Interviewer: The binder covers a largely acidic patch of loops and neighbouring helices, dotted with aromatic side chains, on a flavodoxin-like domain-containing protein from Candidatus Poseidoniales.

The target sequence is: MIEKENQIGIYYGSQTGNAELLASDAGALATAYGFENKVAGLDEISVEEFSQNKFVIICTSTWGDGEQPDNAQEMYDMISEVSNDALSGTHFAVLGIGDTAFEMFCESAREWDSLLEQKGGLRTFERAECDVDYEDEADEWLVSTLELMKTEQEKED

The starting design, a three-helix minibinder, is: MNPSQQIFKRYRPEAYDRFESAISRVKGDPNLSVEEKRQLYKIADREAQIGYEEAKAEYRAAAAQ

Folding the sequences together gives this model.
């Protein structure tokens, strides 16, 4: 019954800035693919805005003992409290960056990936778990993800 | 503030302040390219995580007392 807007929400959780830069790259690439899209920090949107997208890409880093970045925690908690079908009709993919030298590698991304599926989202592509040299892996992942989202978008007859 | 950031600030405040200042400076510098920002963020992040591990060790030692 609830229709989703035909657009991509590209949202970042970033403690130090790298996930924000990746989200900006993802937005530029999404525009090149012809998507209406919005790049924003997870602290800059509402649950209602998050929930209205047909497509969502999360770009998130992990810091400390596996916590969400400071700008992501509140949204993560609010999405955790929505109904388990609130994201039905949303297609998502999660891009994680971290550092394998530290314990909870890409835990933020794992948590978001699990949460979005729990709330009814359909996974477009397997989440990425990128180490400190993330650039090439992330770029390849973004291309693959956006191609799959474009294919899903074009299924609308 | 997440718990790891709180521990970092409490037990290594000078390193925490350097980390926050470094991130703010990079974000606010109009003369840095995207690639320059990326590399500076990676440096700041590695240094901050080392400082946090030191803060965490001190926090754990204090909790054991």
């Amino acid at each position: 019954m609830i229709e989703k807007e035909n657009q991509i929400g590209i949202y970042y959780g970033s403690q130090t800035g790298n996930a924000e830069l990746l989200a900006s790259d993802a937005g530029a690439l999404a525009t090149a693919y012809g998507f209406e899209n919005k790049v924003a920090g997870l602290d800059e949107i509402s649950v209602e805005e998050f929930s209205q997208n047909k497509f969502v890409i999360i770009c998130t880093s992990t810091w400390g003992d596996g916590e969400q970045p400071d700008n992501a925690q509140e949204m993560y908690d609010m999405i955790s409290e929505v109904s388990n079908d609130a994201l039905s009709g949303t297609h998502f993919a999660v891009l994680g960056i971290g550092d394998t030298a530290f314990e909870m590698f890409c835990e933020s991304a794992r948590e978001w990936d699990s949460l979005l599926e729990q709330k009814g989202g359909l996974r477009t592509f397997e989440r990425a778990e990128c180490d400190v040299d993330y650039e090439d892996e992330a770029d390849e992942w973004l291309v693959s993800t956006l191609e799959l989202m474009k294919t899903e978008q074009e299924k609308e007859d | 503030m997440n718990p790891s950031q709180q521990i970092f600030k409490r037990y290594r405040p000078e390193a925490y302040d350097r980390f926050e200042s470094a991130i703010s400076r990079v974000k606010g510098d109009p003369n840095l390219s995207v690639e320059e920002k990326r590399q500076l963020y990676k440096i700041a992040d590695r240094e901050a995580q080392i400082g946090y591990e030191e803060a965490k060790a001190e926090y754990r030692a204090a909790a054991a007392q």

What kind of evidence do we have?

Designer: Every structure and every shift in binding here is a computed prediction, with no measurement to confirm it. Each variant is compared with the reference, meaning the best design so far. Substitutions are always in the binder.

Interviewer: What does Y52R do?

Designer: Tyr52, in helix 3, lies across the target's Trp63, Gly64 and Asp65 and hydrogen-bonds to Asp65. Predicted binding is greatly reduced, and the model finds no reliable placement. Arginine might seem suited to an aspartate, but this loop probably needs the broad, flat ring.

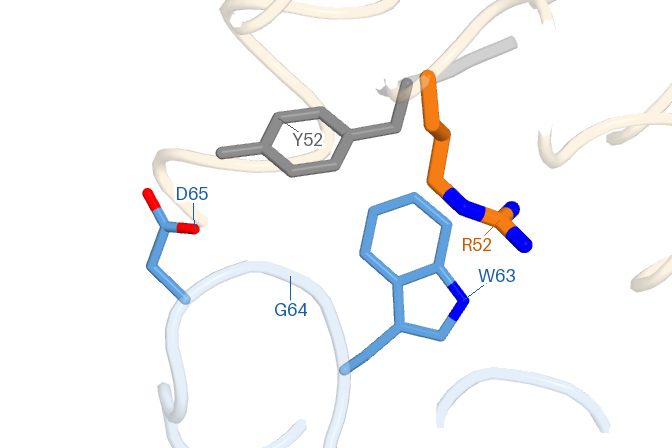
Y52R is laid onto the earlier design's pose beside Trp63, Gly64 and Asp65, with the old side chain gray, the new one orange and target residues blue. The close-ups each come from a single predicted structure, whose polar contacts are dashed; the discussion ignores those that don't recur across predictions.

Interviewer: And P3L+R38K+K42M?

Designer: Pro3, in helix 1, touches the target's Glu67. In helix 3, Arg38 and Lys42 form salt bridges with its Asp25 and Glu135, respectively, and both lean on Tyr134. The variant is a poorer predicted binder, with no dependable pose. Disturbing those charge pairs is a plausible cause, though the substitutions cannot be separated.

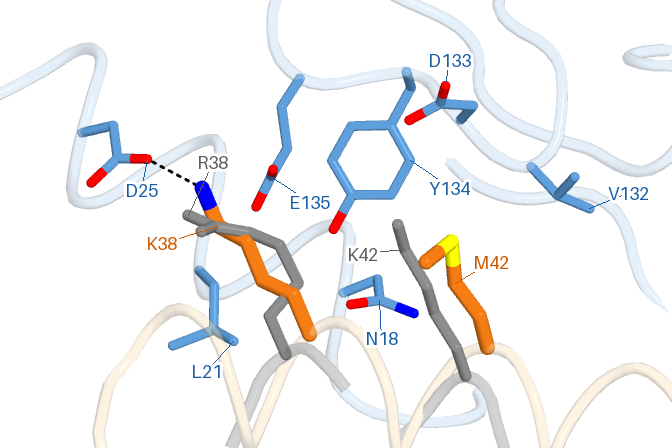
R38K and K42M are shown near the target's Asp25, Val132, Tyr134 and Glu135.

Interviewer: What about S4N+Q5M+F19I?

Designer: In helix 1, Ser4 hydrogen-bonds to the target's Glu67 and Asp65 backbone, while Gln5 touches Gln15 and Trp63. Phe19, in helix 2, rests on the target's Thr16. This variant underperforms in silico. Met5 keeps its neighbours and reaches Asp70, but Asn4 holds only Glu67 and Ile19 makes no lasting contact. Either loss could contribute.

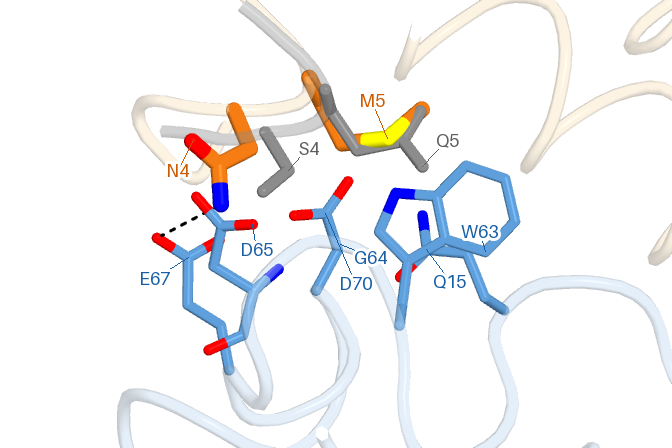
S4N and Q5M are shown with the target's Gln15, Trp63, Asp65 and Glu67.

Interviewer: What happens with I23K?

Designer: Ile23, in helix 2, sits against the target's Thr16. The variant is a far better predicted binder and becomes the reference. Lys23 keeps that contact and adds a hydrogen bond to the Gln15 backbone, while binder Asp45 gains one to Thr16. Lysine probably suits the spot because its long stem preserves packing while its tip donates a bond.

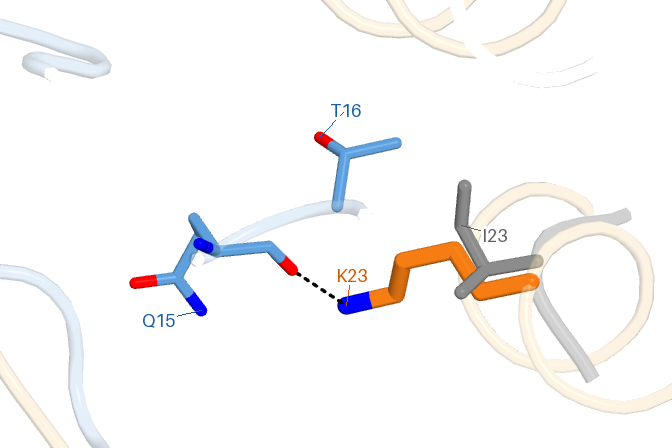
I23K is shown beside the target's Gln15 and Thr16.

Interviewer: How does N2K+F19Y+Q49P fare?

Designer: Asn2, just before helix 1, hydrogen-bonds to the target's Gln15, Gln68 and Asp70. Phe19 now touches Thr16 and Trp63, and Gln49, in helix 3, meets the target's Phe102. By the model, the variant is much less likely to bind, and its placement is uncertain. Proline may distort the helix, or Asn2's bonds may be missed.

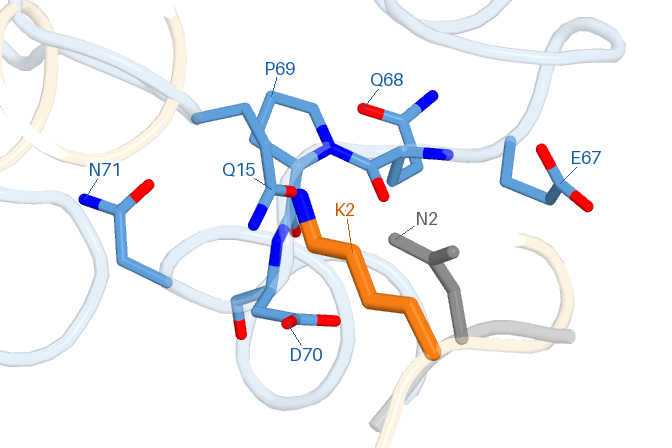
N2K is laid onto the earlier design's pose near the target's Gln15, Glu67, Gln68 and Asp70.

Interviewer: And F8L+F19Y+D45S?

Designer: Phe8, in helix 1, touches the target's Trp63, as does Phe19, which also meets Thr16. Asp45, in helix 3, hydrogen-bonds to Thr16, Asn18 and Trp63. Predicted binding is improved, so all three substitutions are carried forward. Leu8 still touches Trp63, Tyr19 bonds to Thr16 and the Gln15 backbone, and Ser45 simply rests against Thr16. Binder Gln49 gains a bond to the Gly64 backbone. The new bonds may help, as may shedding a negative charge near an acidic target, but no substitution is isolated here.

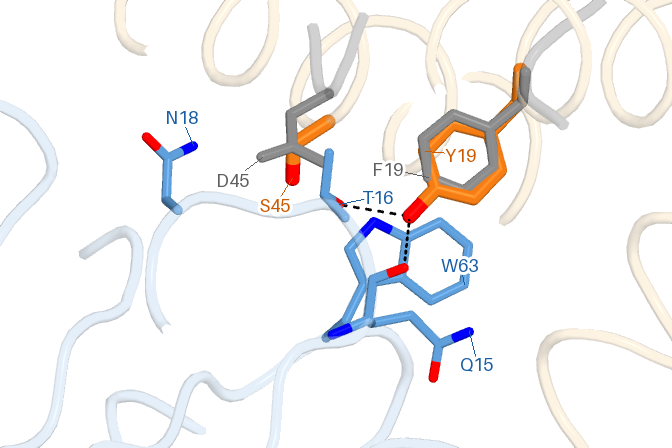
F19Y and D45S are shown with the target's Gln15, Thr16, Asn18 and Trp63.

Interviewer: What does P3N do?

Designer: Pro3 lies against the target's Glu67. Predicted binding is essentially unchanged, and the reference stays. Asn3 only grazes Glu67, suggesting that this contact contributes little.

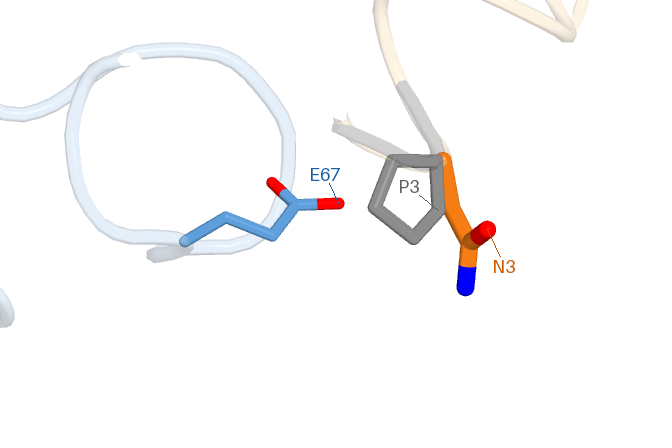
P3N is shown beside the target's Glu67.

Interviewer: And Y19F?

Designer: Tyr19 hydrogen-bonds to the target's Thr16 and Gln15 backbone. The variant is a much poorer predicted binder. Phe19 touches Thr16 and Trp63 but makes neither bond. Only the hydroxyl differs, so it appears important in this design, although it did not rescue N2K+F19Y+Q49P.

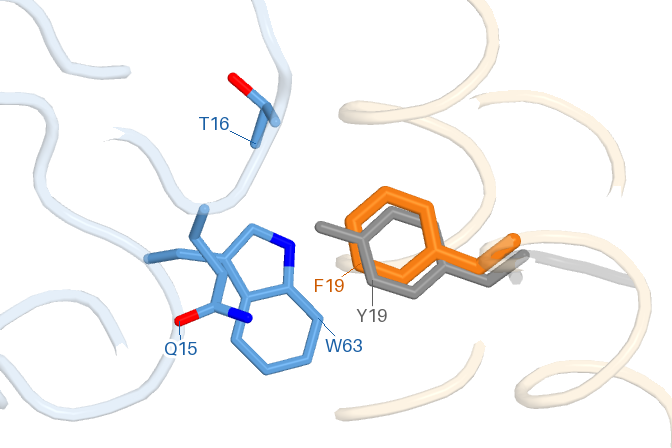
Y19F is shown with the target's Gln15, Thr16 and Trp63.

Interviewer: What about K37M+A48G+Y52M?

Designer: All are in helix 3. Lys37 brushes the target's Leu21, Ala48 touches Trp63, and Tyr52 spans Trp63 to Asp65. The combination underperforms by a wide margin in silico. Met37 settles against Leu21, but Gly48 hardly reaches Trp63 and Met52 contacts only that residue. Thinner coverage of the loop is a likely cause, and glycine may also loosen the helix.

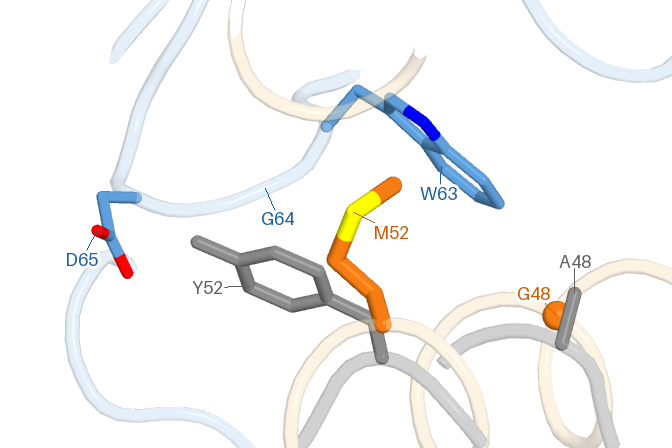
Y52M and A48G are shown against the target's Trp63, Gly64 and Asp65.

Interviewer: What happens with Q5L?

Designer: Gln5 touches the target's Gln15 and Trp63. The variant outperforms the reference in silico and replaces it. Leu5 contacts only Trp63, and binder Gln49 now lies against Gly64, while Asn2 and Ser4 each lose a hydrogen bond. A nonpolar side chain may fit the tryptophan ring better, though the contacts alone do not explain the gain.

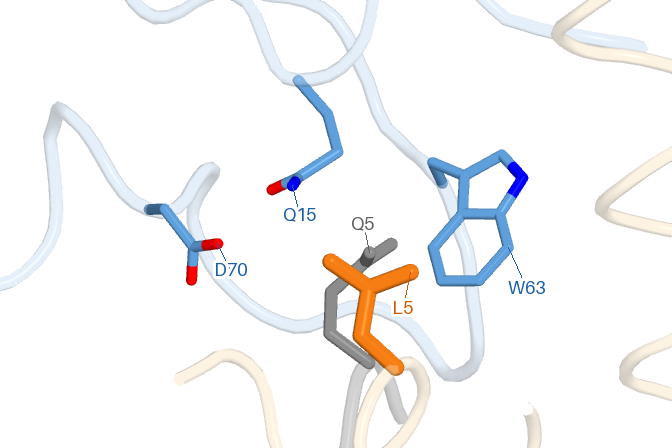
Q5L is shown with the target's Gln15, Trp63 and Asp70.

Interviewer: And Q39K+A48P+Y52A?

Designer: Gln39, in helix 3, hydrogen-bonds to the target's Glu135, while Ala48 and Tyr52 cover the Trp63 loop. Predicted binding is sharply reduced, with no trustworthy pose. Losing the ring and putting proline inside a helix are both plausible causes.

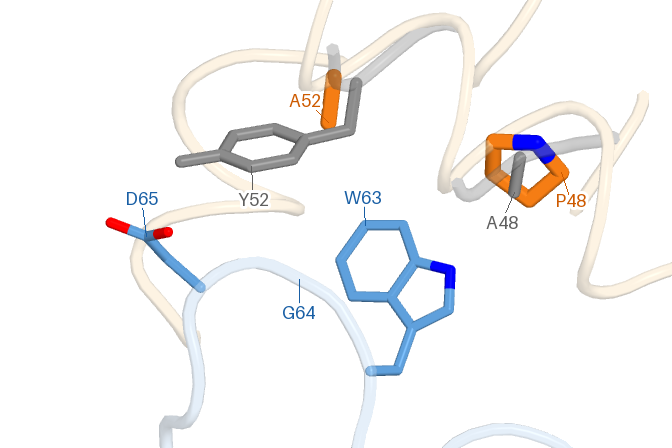
Y52A and A48P are laid onto the earlier design's pose beside the target's Trp63, Gly64 and Asp65.

Interviewer: How about N2R+K42R+S45N?

Designer: Asn2 touches the target's Glu67 and bonds through its backbone to Asp70. Lys42 pairs with Glu135, leans on Tyr134 and bonds to the Val132 backbone. Ser45 rests on Thr16, its backbone bonded to Trp63. The model rates this variant far less likely to bind. Arg2 reaches Gln68 and Gln73, and Asn45 bonds to Thr16 and Trp63. However, Arg42 loses Glu135 and Tyr134, and binder Ser4 slips from Gly64 and Asp65. Those losses may outweigh the additions, even though Arg38 picks up the Glu135 salt bridge.

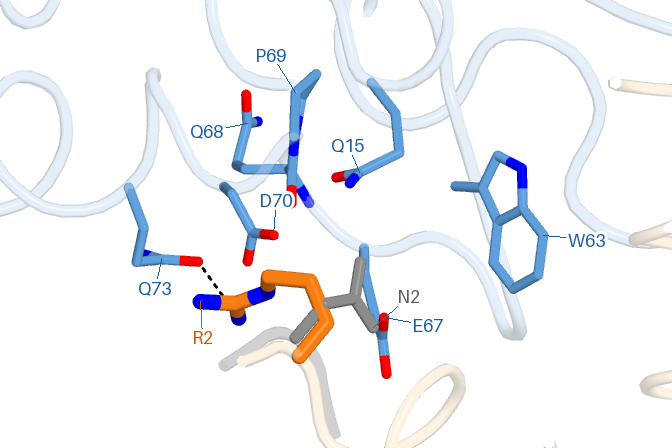
N2R is shown near the target's Glu67, Gln68, Asp70 and Gln73.

Interviewer: What does N2S do?

Designer: It shortens the side chain touching the target's Glu67. The result is a poorer predicted binder. Ser2 keeps the backbone bond to Asp70, but neither it nor Pro3 now lies against Glu67, and binder Ser45 loses its bond to Trp63. Asparagine may help seat this end of the binder.

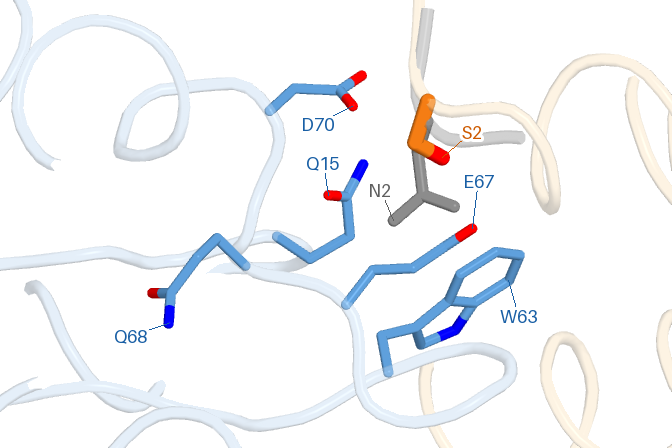
N2S is shown near the target's Glu67, Gln68 and Asp70.

Interviewer: And A48N+I50V+K56L?

Designer: Along helix 3, Ala48 touches the target's Trp63, Ile50 touches Phe102, and Lys56 forms a salt bridge with Asp65. Predicted binding is strongly reduced, and the model cannot place the binder reliably. Leucine cannot pair with Asp65, and asparagine may crowd Trp63, but their shares are unknown.

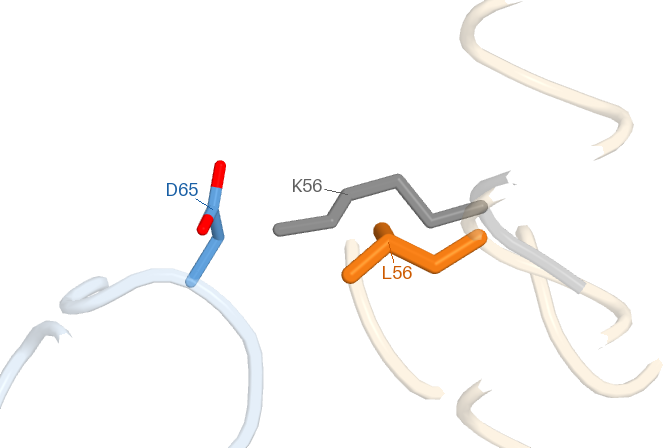
K56L is laid onto the earlier design's pose beside the target's Asp65.

Interviewer: What about Y41H+K42I+R46I?

Designer: In helix 3, Tyr41 covers the target's Thr16, Gly17, Asn18 and Leu21. Lys42 pairs with its Glu135, and Arg46 with Asp99. This variant is much less likely to bind, by the model, and has no clear pose. Removing two salt bridges while shrinking a well-seated ring probably costs too much.

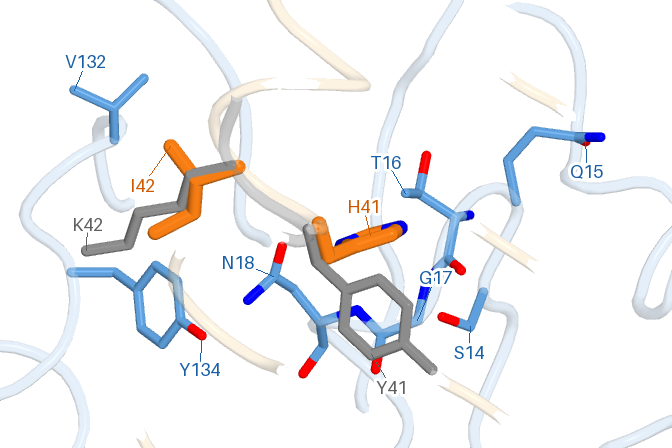
Y41H and K42I are laid onto the earlier design's pose near the target's Thr16, Gly17, Val132 and Tyr134.

Interviewer: How does L5H+K23Y+I50A fare?

Designer: Leu5 touches the target's Trp63, Lys23 bonds to the Gln15 backbone, and Ile50 meets Phe102. It underperforms badly in silico. His5 bonds to Gln15 and Asp70, and Tyr23 to Glu20. Yet position 23 loses its bond to Gln15, binder Tyr19 loses its bond to Thr16, and Ala50 scarcely reaches Phe102. The new polar contacts apparently fail to compensate.

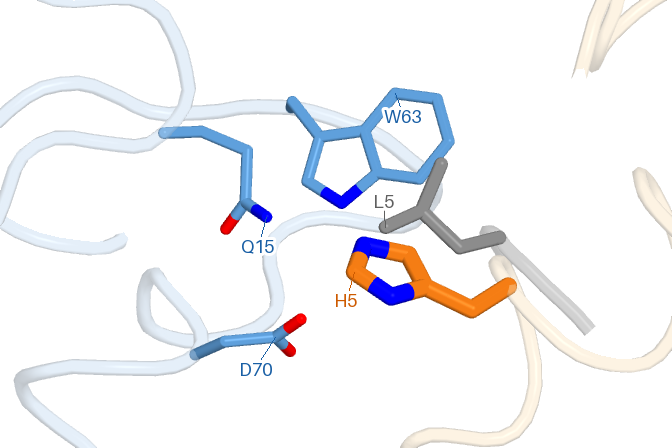
L5H is shown with the target's Gln15, Trp63 and Asp70.

Interviewer: And K27R?

Designer: Lys27, in helix 2, has no persistent target contact in the reference. The variant is about as likely to bind, by the model, and is not kept. Arg27 forms a salt bridge with the target's Glu20, but an exposed charge pair may gain little over contact with water.

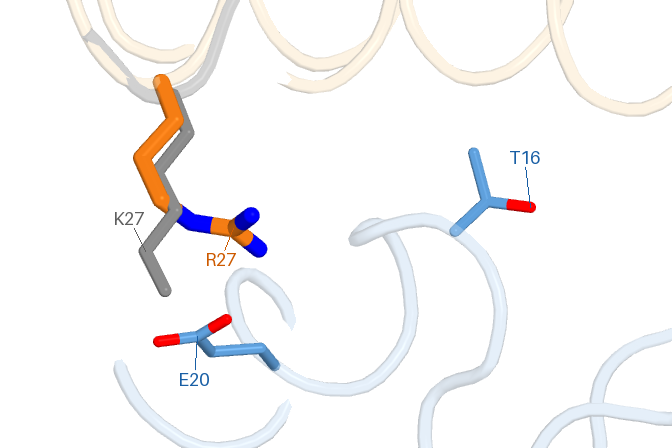
K27R is shown near the target's Thr16 and Glu20.

Interviewer: What does M1A do?

Designer: Met1, at the binder's tip, only skims the target's Asp70. Predicted binding is about the same, so the reference stands. Ala1 is equally peripheral, suggesting that this side chain matters little.

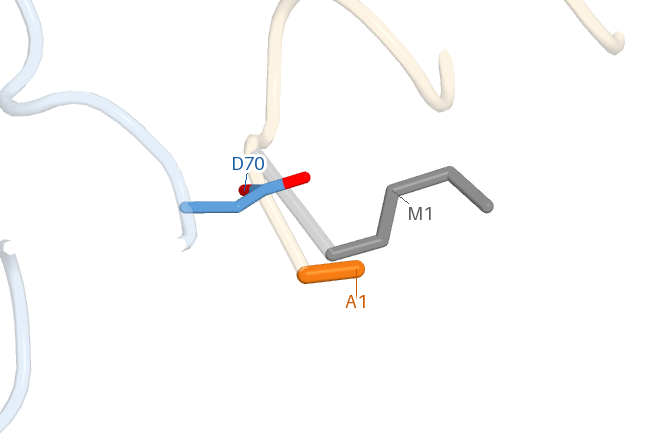
M1A is shown beside the target's Asp70.

Interviewer: And Y52K?

Designer: Tyr52 still lies across the target's Trp63, Gly64 and Asp65. Lysine makes a far poorer predicted binder, with no credible placement. As with arginine, positive charge seems unable to replace the ring's packing.

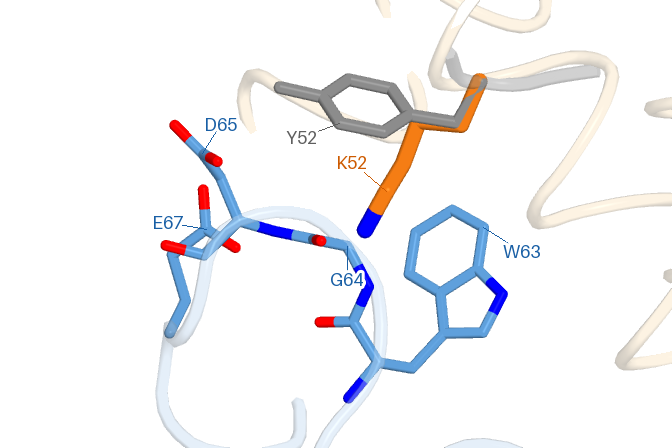
Y52K is laid onto the earlier design's pose beside the target's Trp63, Gly64, Asp65 and Glu67.

Interviewer: Which design is best overall?

Designer: The one carrying Q5L+F8L+F19Y+I23K+D45S. It is a far better predicted binder than the start, and its interface is modelled with confidence.

Its sequence is: MNPSLQILKRYRPEAYDRYESAKSRVKGDPNLSVEEKRQLYKIASREAQIGYEEAKAEYRAAAAQ

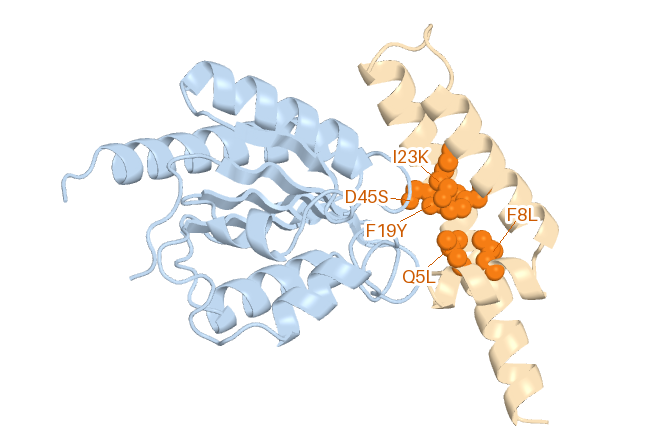
The whole final complex is shown with the target pale blue, the binder pale orange and the side chains that differ from the start as orange spheres.

Interviewer: What does this target want from a binder?

Designer: The predictions favor hydrogen-bond donors facing the target's Gln15 and Thr16, supplied by binder Tyr19 and Lys23. Around the target's Trp63 loop, they favor the ring of Tyr52 and nonpolar Leu5, with Asn2 helping to seat the amino terminus. Single substitutions support each of these.

Evidence for the rest comes from combinations and modelled contacts. Small Ser4, Ser45 and Ala48 fit close to Trp63, with Leu8 alongside. Tyr41 covers the target's Thr16 to Leu21 region, and Gln49 and Ile50 meet its Phe102. Positive Arg38, Lys42, Arg46 and Lys56 pair with the target's Asp25, Glu135, Asp99 and Asp65, respectively.

Positions 1, 3 and 27 tolerate the substitutions tried. The predictions argue against trading Tyr52 for a charged side chain or removing the Tyr19 hydroxyl and, less directly, against proline or glycine within helix 3 or nonpolar replacements for its salt-bridging residues. An added contact does not by itself improve predicted binding.